# Designing a minibinder against bacterial glutaredoxin

A cysteine, set in a loop just after a proline and a glycine, is the landmark of this site on bacterial glutaredoxin, our target. Beside the loop lie helices bearing both nonpolar and acidic side chains.

Target sequence: MRTLEIELFTSPGCPRCARLRTLVDAYAARARSGVHVCVVDVVAELDRAVELGVRATPALVVDGRLVLTGTPTPARLRSLLDERLGRSRGKRE

Starting binder, 63 residues: SNKKKKEIKKVLKEKLGYNVKDVFFDKNGLDLEMETKKGKTAFMYFGTSSKDFVESLLKQYEQ

Here is the predicted structure of the unmutated complex.
């Protein structure tokens, strides 16, 4: 079964990261299943972050691709993730 | 300040093994110029004060 893999790239002492984390956690809770959230400390995984195109924190990487940087509105975040969740549940890769 | 730049470089090297080439501050955060393990220069921006960044880094990686 496919799962939407959400990686939230954060940094130490980052209030905007905490805000995005709250929004993403709420989304995952609302989805009930098929959404996995992992918090990634960008300084611990810098090489991977750079390879993904992460240039600032917070950043949201979904299924291995950079989706956004910064903290969007709740509605924008929900729209972006809903689109990808629909693709994940209905498609391979 | 050069003192804060030196502290950030030291902590990242000692705790995580990264070579930080330079640190740039602005009023809302800091930008790190670092070397990736593939030898390329990379920039990463953090929207937090240098004080909060260092304190959080030390707390997170002291153990």
């Amino acid at each position: 079964m496919r799962t939407l893999e959400i990686e939230l790239f954060t940094s130490p002492g980052c209030p905007r990261c905490a805000r995005l984390r709250t929004l993403v956690d709420a989304y995952a809770a609302r989805a009930r299943s098929g959404v996995h959230v992992c918090v990634v400390d960008v300084v611990a995984e810098l090489d991977r972050a750079v390879e993904l195109g992460v240039r600032a924190t917070p950043a949201l990487v979904v299924d291995g691709r950079l989706v956004l940087t910064g903290t969007p509105t709740p509605a924008r975040l929900r729209s972006l993730l809903d689109e990808r969740l629909g693709r994940s549940r209905g498609k391979r890769e | 300040s050069n003192k804060k730049k030196k502290e950030i470089k030291k902590v990242l090297k000692e705790k995580l093994g990264y070579n930080v080439k330079d640190v740039f501050f602005d009023k809302n955060g800091l930008d790190l110029e670092m070397e990736t393990k593939k030898g390329k220069t990379a920039f990463m921006y953090f929207g937090t004060s240098s004080k909060d960044f260092v304190e959080s880094l030390l707390k997170q990686y002291e153990q």

All structures and binding changes here are computed, not measured. Each step mutates the best design so far, called the template, and is compared with it.

1. Q: What does Leu16Lys do in the binder's first helix? A: Predicted affinity is about the same, and leucine stays. Leucine rests against target Val43, whereas lysine only grazes target Ala44 and Asp47. Hydrogen bonds rearrange elsewhere, perhaps offsetting the lost nonpolar contact.

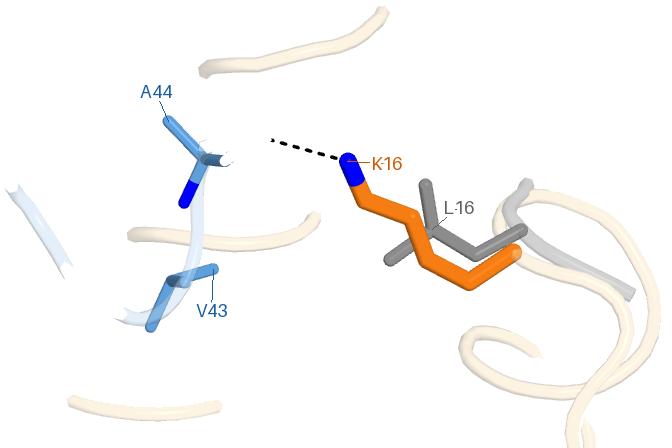
Leu16Lys beside target Val43 and Ala44, with the old side chain gray, the new one orange and target residues blue. Throughout, dashed lines are the polar contacts of just the one model drawn; the text follows the consensus of the predictions, so the two can differ.

2. Q: How does Thr48Leu fare in a binder loop? A: It brings a predicted loss and is dropped. Threonine touches target Gly13 and hydrogen-bonds to its backbone. Leucine's side chain cannot make that bond, but the mutant cannot be placed reliably, so the cause is uncertain.

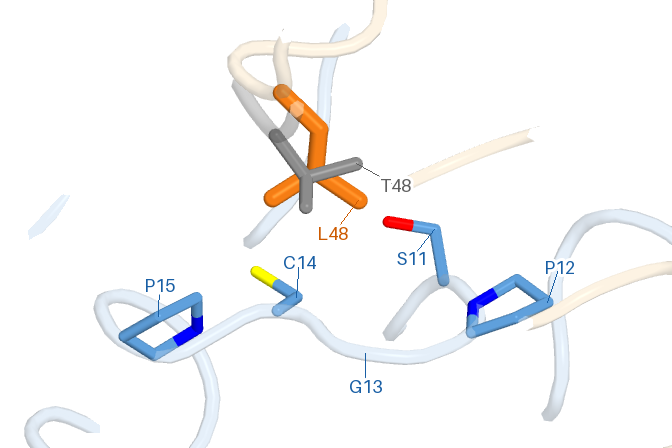
Thr48Leu beside target Ser11 through Pro15.

3. Q: What follows from the loop mutation Lys37Arg? A: Expected binding holds level, and the template stands. Both residues bond to target Asp47 through their backbone, which may explain why either positive side chain serves.

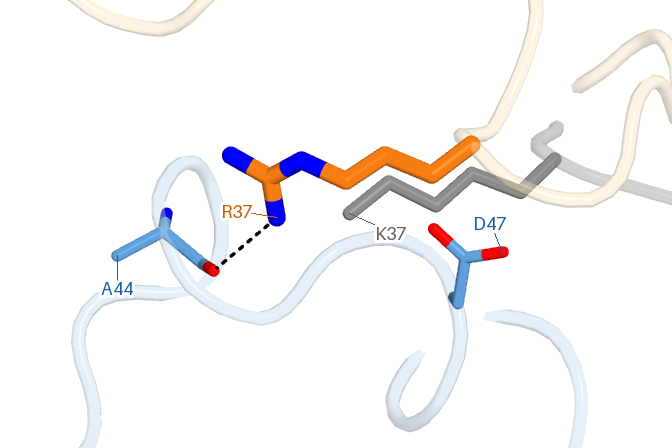
Lys37Arg with target Ala44 and Asp47.

4. Q: What about Leu16Met in the first helix? A: There is no clear predicted change, so leucine remains. Methionine, similarly nonpolar, takes over the contact with target Val43.

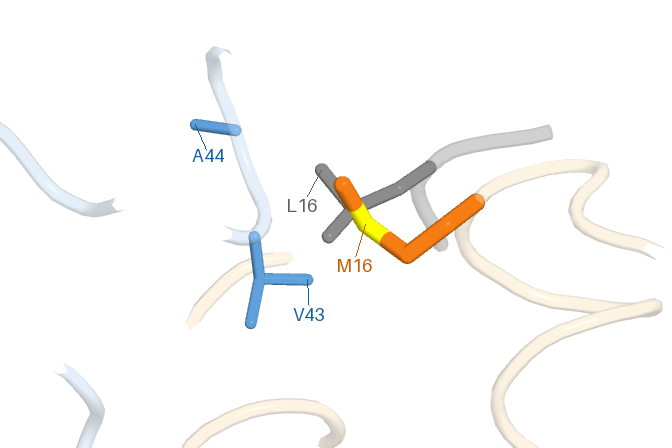
Leu16Met with target Val43 and Ala44.

5. Q: What happens with Leu16Tyr plus Gln60Glu, in the second helix? A: Predicted affinity hardly moves, and neither is kept. Tyrosine spans target Val43 and Ala44. Glutamate replaces a hydrogen bond to target Asp41 with a like charge, and binder Tyr61 loses its bond to that aspartate too. Broader packing and repulsion may cancel.

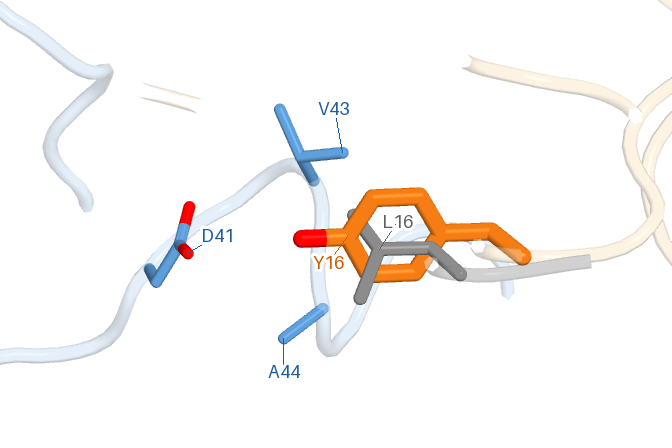
Leu16Tyr with target Asp41, Val43 and Ala44.

6. Q: And Leu16Tyr paired with Thr48Ala? A: This gives a predicted gain, and both enter the template. Tyrosine again extends the contact from target Val43 to Ala44, while alanine stays against target Gly13 without threonine's hydrogen bond. That bond appears dispensable, but neither mutation is tested alone, so the credit belongs to the pair.

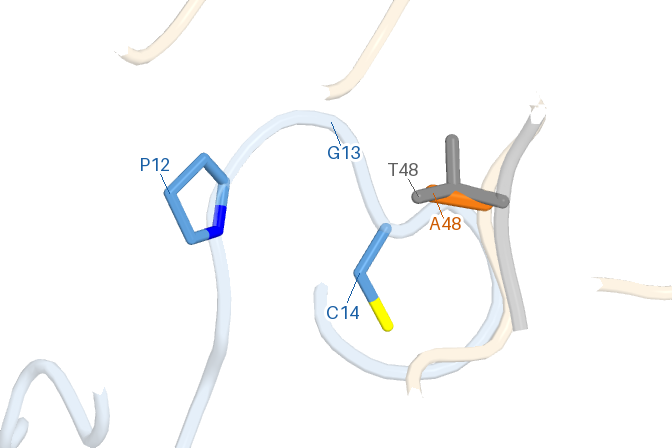
Thr48Ala with target Pro12, Gly13 and Cys14.

7. Q: What does Met34Phe do on the binder's second strand? A: The mutant is expected to be a stronger binder and becomes the template. Methionine meets target Leu46, while phenylalanine covers Val50 as well, so a broad ring probably suits this nonpolar helix face. Binder Tyr18 also shifts its hydrogen bonding from target Val43 to Leu46 and Asp47.

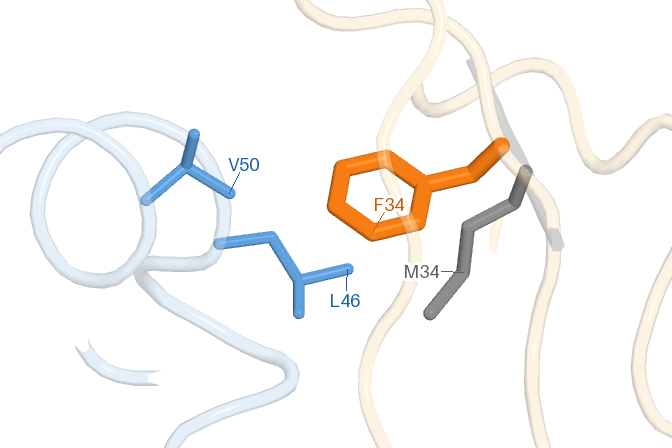
Met34Phe with target Leu46 and Val50.

8. Q: How does the loop mutation Tyr18Pro fare? A: Predicted affinity is far lower, so tyrosine stays. It lies against target Leu46 and Asp47, bonding to their backbones and to the aspartate side chain. Proline keeps no lasting contact, presumably because it lacks tyrosine's reach and hydroxyl.

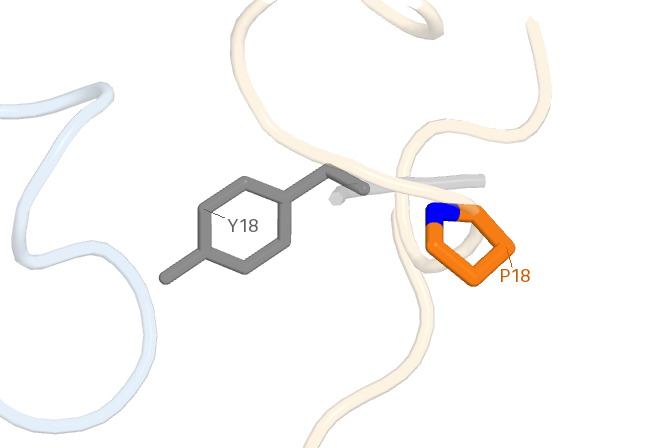
Tyr18Pro, with no target residue near enough to draw.

9. Q: What comes of Ala48Gln in the loop? A: Predicted affinity is higher, and glutamine is carried forward. Where alanine merely touches target Gly13, glutamine hydrogen-bonds to target Ser11 and the backbone of Pro12 and Gly13, and leans on Cys14. Its amide seems well matched to this loop, suggesting that leucine's trouble is shape or polarity more than size.

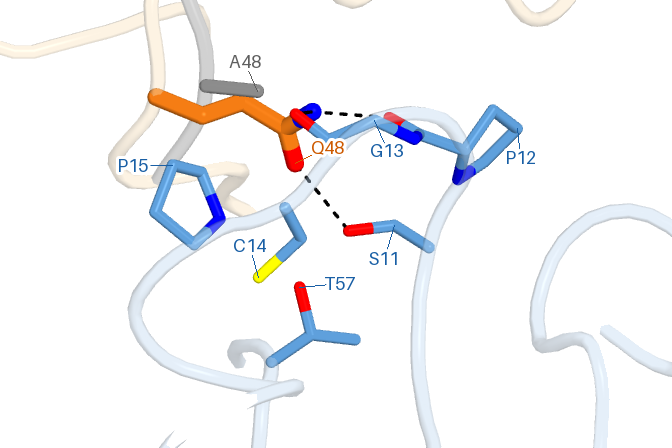
Ala48Gln with target Ser11 through Pro15 and Thr57.

10. Q: What does Tyr45Leu do on the binder's third strand? A: It causes a large predicted loss and is discarded. Both residues pair backbone to backbone with target Arg55 and Thr57 and touch Ala56. Binder Gln48 loses its bond to target Gly13, but the contacts do not readily explain so large a drop.

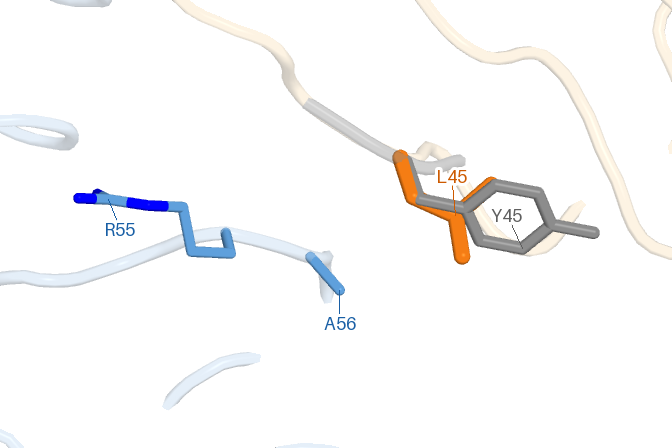
Tyr45Leu with target Arg55 and Ala56.

11. Q: What about Asn19Arg, in a binder loop? A: Predicted binding is essentially unchanged, and asparagine stays. Neither residue engages the target consistently, which fits the outcome.

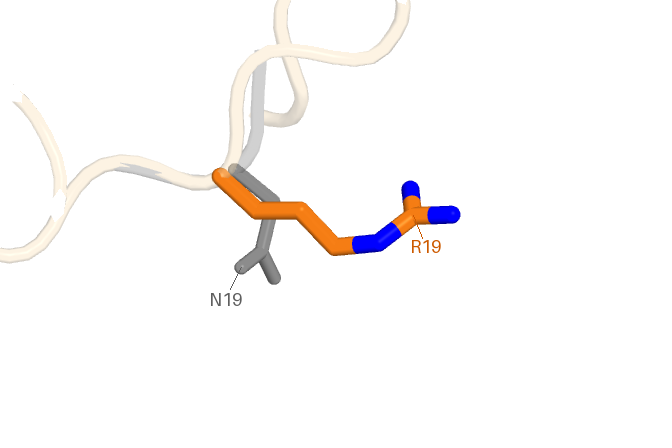
Asn19Arg, with no target residue near enough to draw.

12. Q: How does the loop mutation Gly47Ser fare? A: Predicted affinity is similar, so the template keeps glycine. Glycine only brushes target Arg16 and Thr57, whereas serine hydrogen-bonds to Arg16. The new bond may simply replace bonds to water.

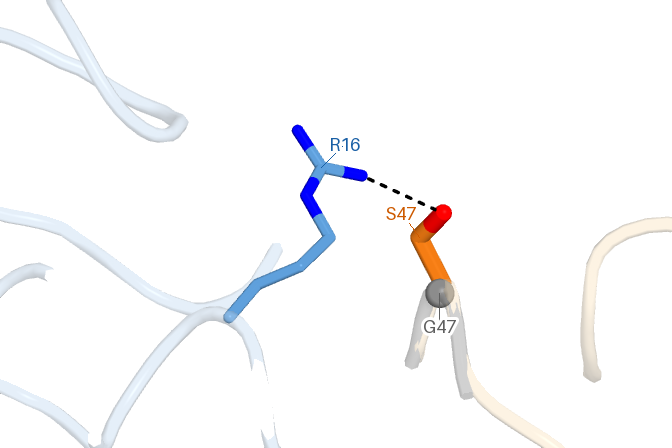
Gly47Ser with target Arg16.

13. Q: What follows from Ala42Ile on the third strand? A: A weaker binder is expected, and alanine remains. Isoleucine keeps the contact with target Val50 and adds Arg55, but binder Met44 and Tyr45 both lose touch with target Ala56. The extra bulk may disturb how the strand sits.

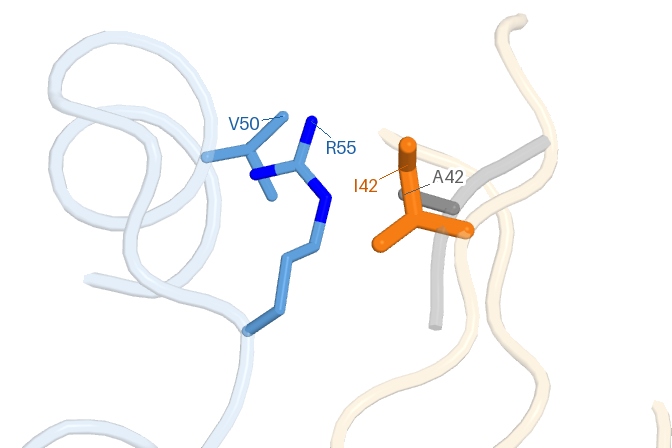
Ala42Ile with target Val50 and Arg55.

14. Q: What does Asp52Tyr do in the second helix? A: Predicted affinity is lower, and the template stands. Aspartate skims target Pro12 and Gly13, and tyrosine skims only Gly13. Binder Gln60 also loses contact with target Pro12, though these small changes leave the cause unclear.

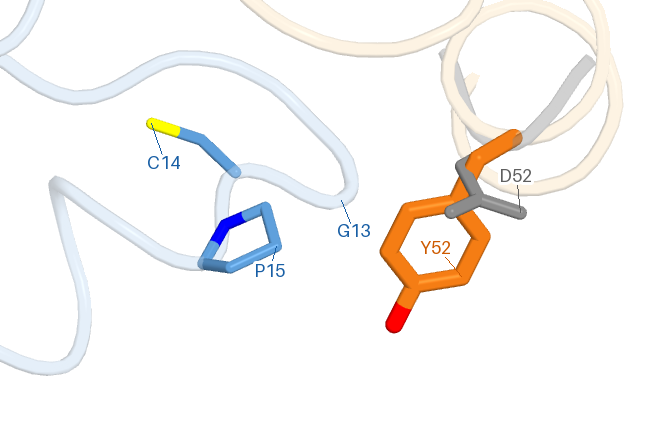
Asp52Tyr with target Gly13, Cys14 and Pro15.

15. Q: And Phe53Tyr, in the same helix? A: The predicted loss is large, so phenylalanine stays. It lies against target Pro12 and Val43, whereas tyrosine gives up Val43 and hydrogen-bonds to target Ser11. Binder Gln48 loses its bonds to target Ser11, Pro12 and Gly13, suggesting that the added hydroxyl displaces a more useful partner.

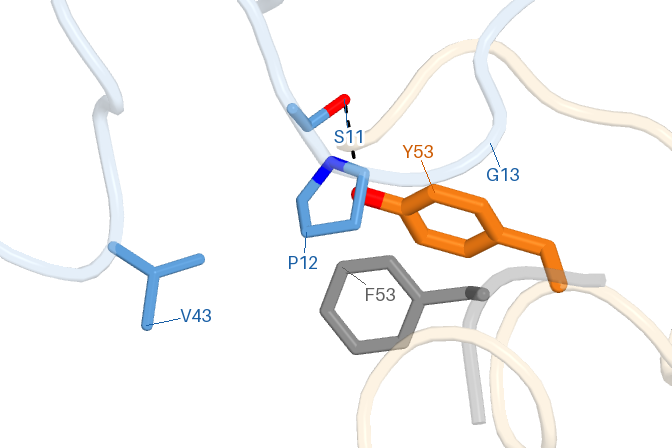
Phe53Tyr with target Ser11, Pro12, Gly13 and Val43.

16. Q: What comes of Phe34Leu on the second strand? A: This is expected to be a much weaker binder and is set aside. Leucine retains target Leu46 but misses Val50, and binder Tyr18 loses its bonds to target Asp47. Methionine also misses Val50, so the ring's reach probably matters beyond nonpolar character alone.

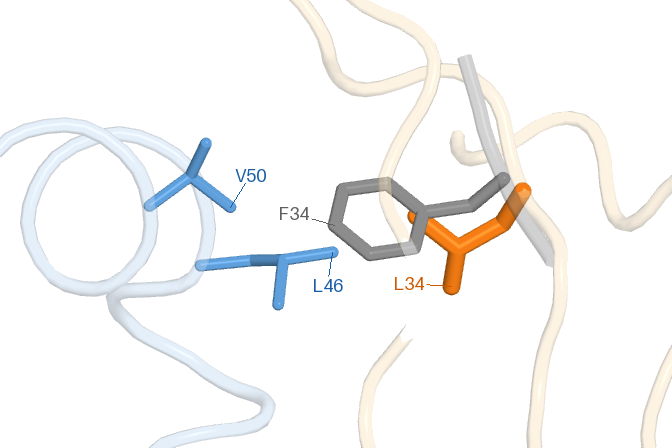
Phe34Leu with target Leu46 and Val50.

17. Q: How does Phe46Gln fare on the third strand? A: Predicted affinity falls steeply, and phenylalanine is retained. The ring nestles among target Ser11, Val42, Val43 and Thr57. Glutamine bonds to the serine and threonine but leaves the valines, while binder Gln48 loses its bond to target Gly13. Polar bonds apparently cannot replace the nonpolar packing here.

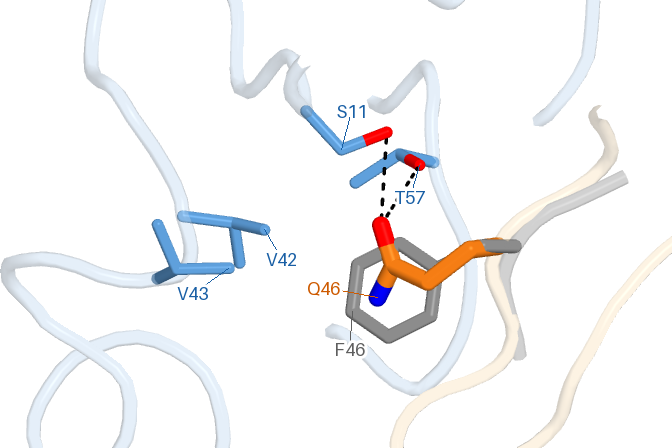
Phe46Gln with target Ser11, Val42, Val43 and Thr57.

18. Q: What does the loop mutation Gly47Asp do? A: It produces a large predicted loss, so glycine stays. Aspartate turns a glancing contact with target Arg16 into a salt bridge, but the binder shifts. Its Tyr16 leaves target Val43 and Ala44 for Pro12, and its Tyr18 loses the bond to target Leu46. The charge pair seems to come at the expense of the wider fit.

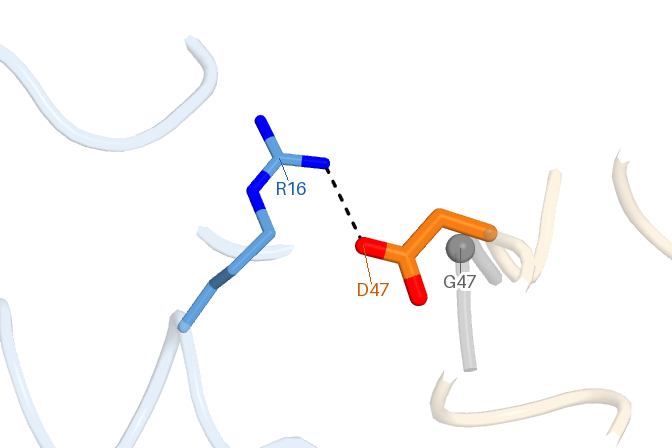
Gly47Asp with target Arg16.

The best design is the template from step 9, carrying Leu16Tyr, Met34Phe and Thr48Gln, the last reached by way of alanine. Its predicted affinity is far higher than the starting binder's, and its interface is modelled with confidence.

Final sequence: SNKKKKEIKKVLKEKYGYNVKDVFFDKNGLDLEFETKKGKTAFMYFGQSSKDFVESLLKQYEQ

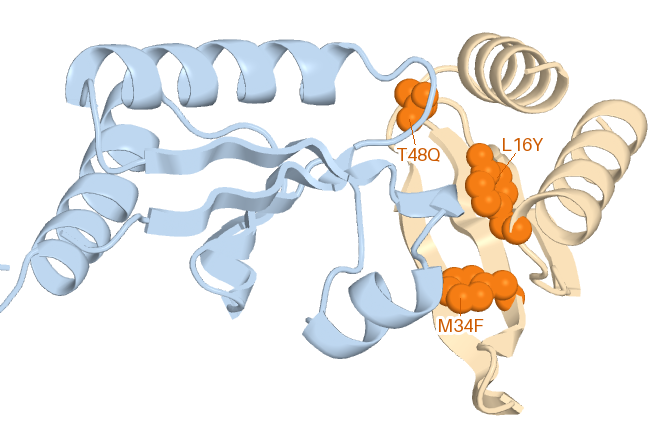
The final complex, with the target pale blue, the binder pale orange and side chains that differ from the start as orange spheres.

Against this target, the predictions favor aromatic cover for the nonpolar surface: binder Phe34 on target Leu46 and Val50, binder Phe46 on target Val42 and Val43, and binder Phe53 on target Pro12 and Val43. Binder Tyr16 fits over target Val43 and Ala44, though its own contribution is unresolved.

They also favor well-placed polar groups: binder Gln48 bonding to the loop beside target Cys14, and binder Tyr18 bonding to target Leu46 and Asp47. At binder position 45, where the backbone pairs with target Arg55 and Thr57, tyrosine is much preferred to leucine.

In the binder, the predictions argue for keeping position 42 small and position 47 small and uncharged, and for avoiding proline at 18, leucine at 34 or 48, glutamine at 46 and tyrosine at 52 or 53. A new hydrogen bond or salt bridge appears to offer little when it unsettles the contacts around it.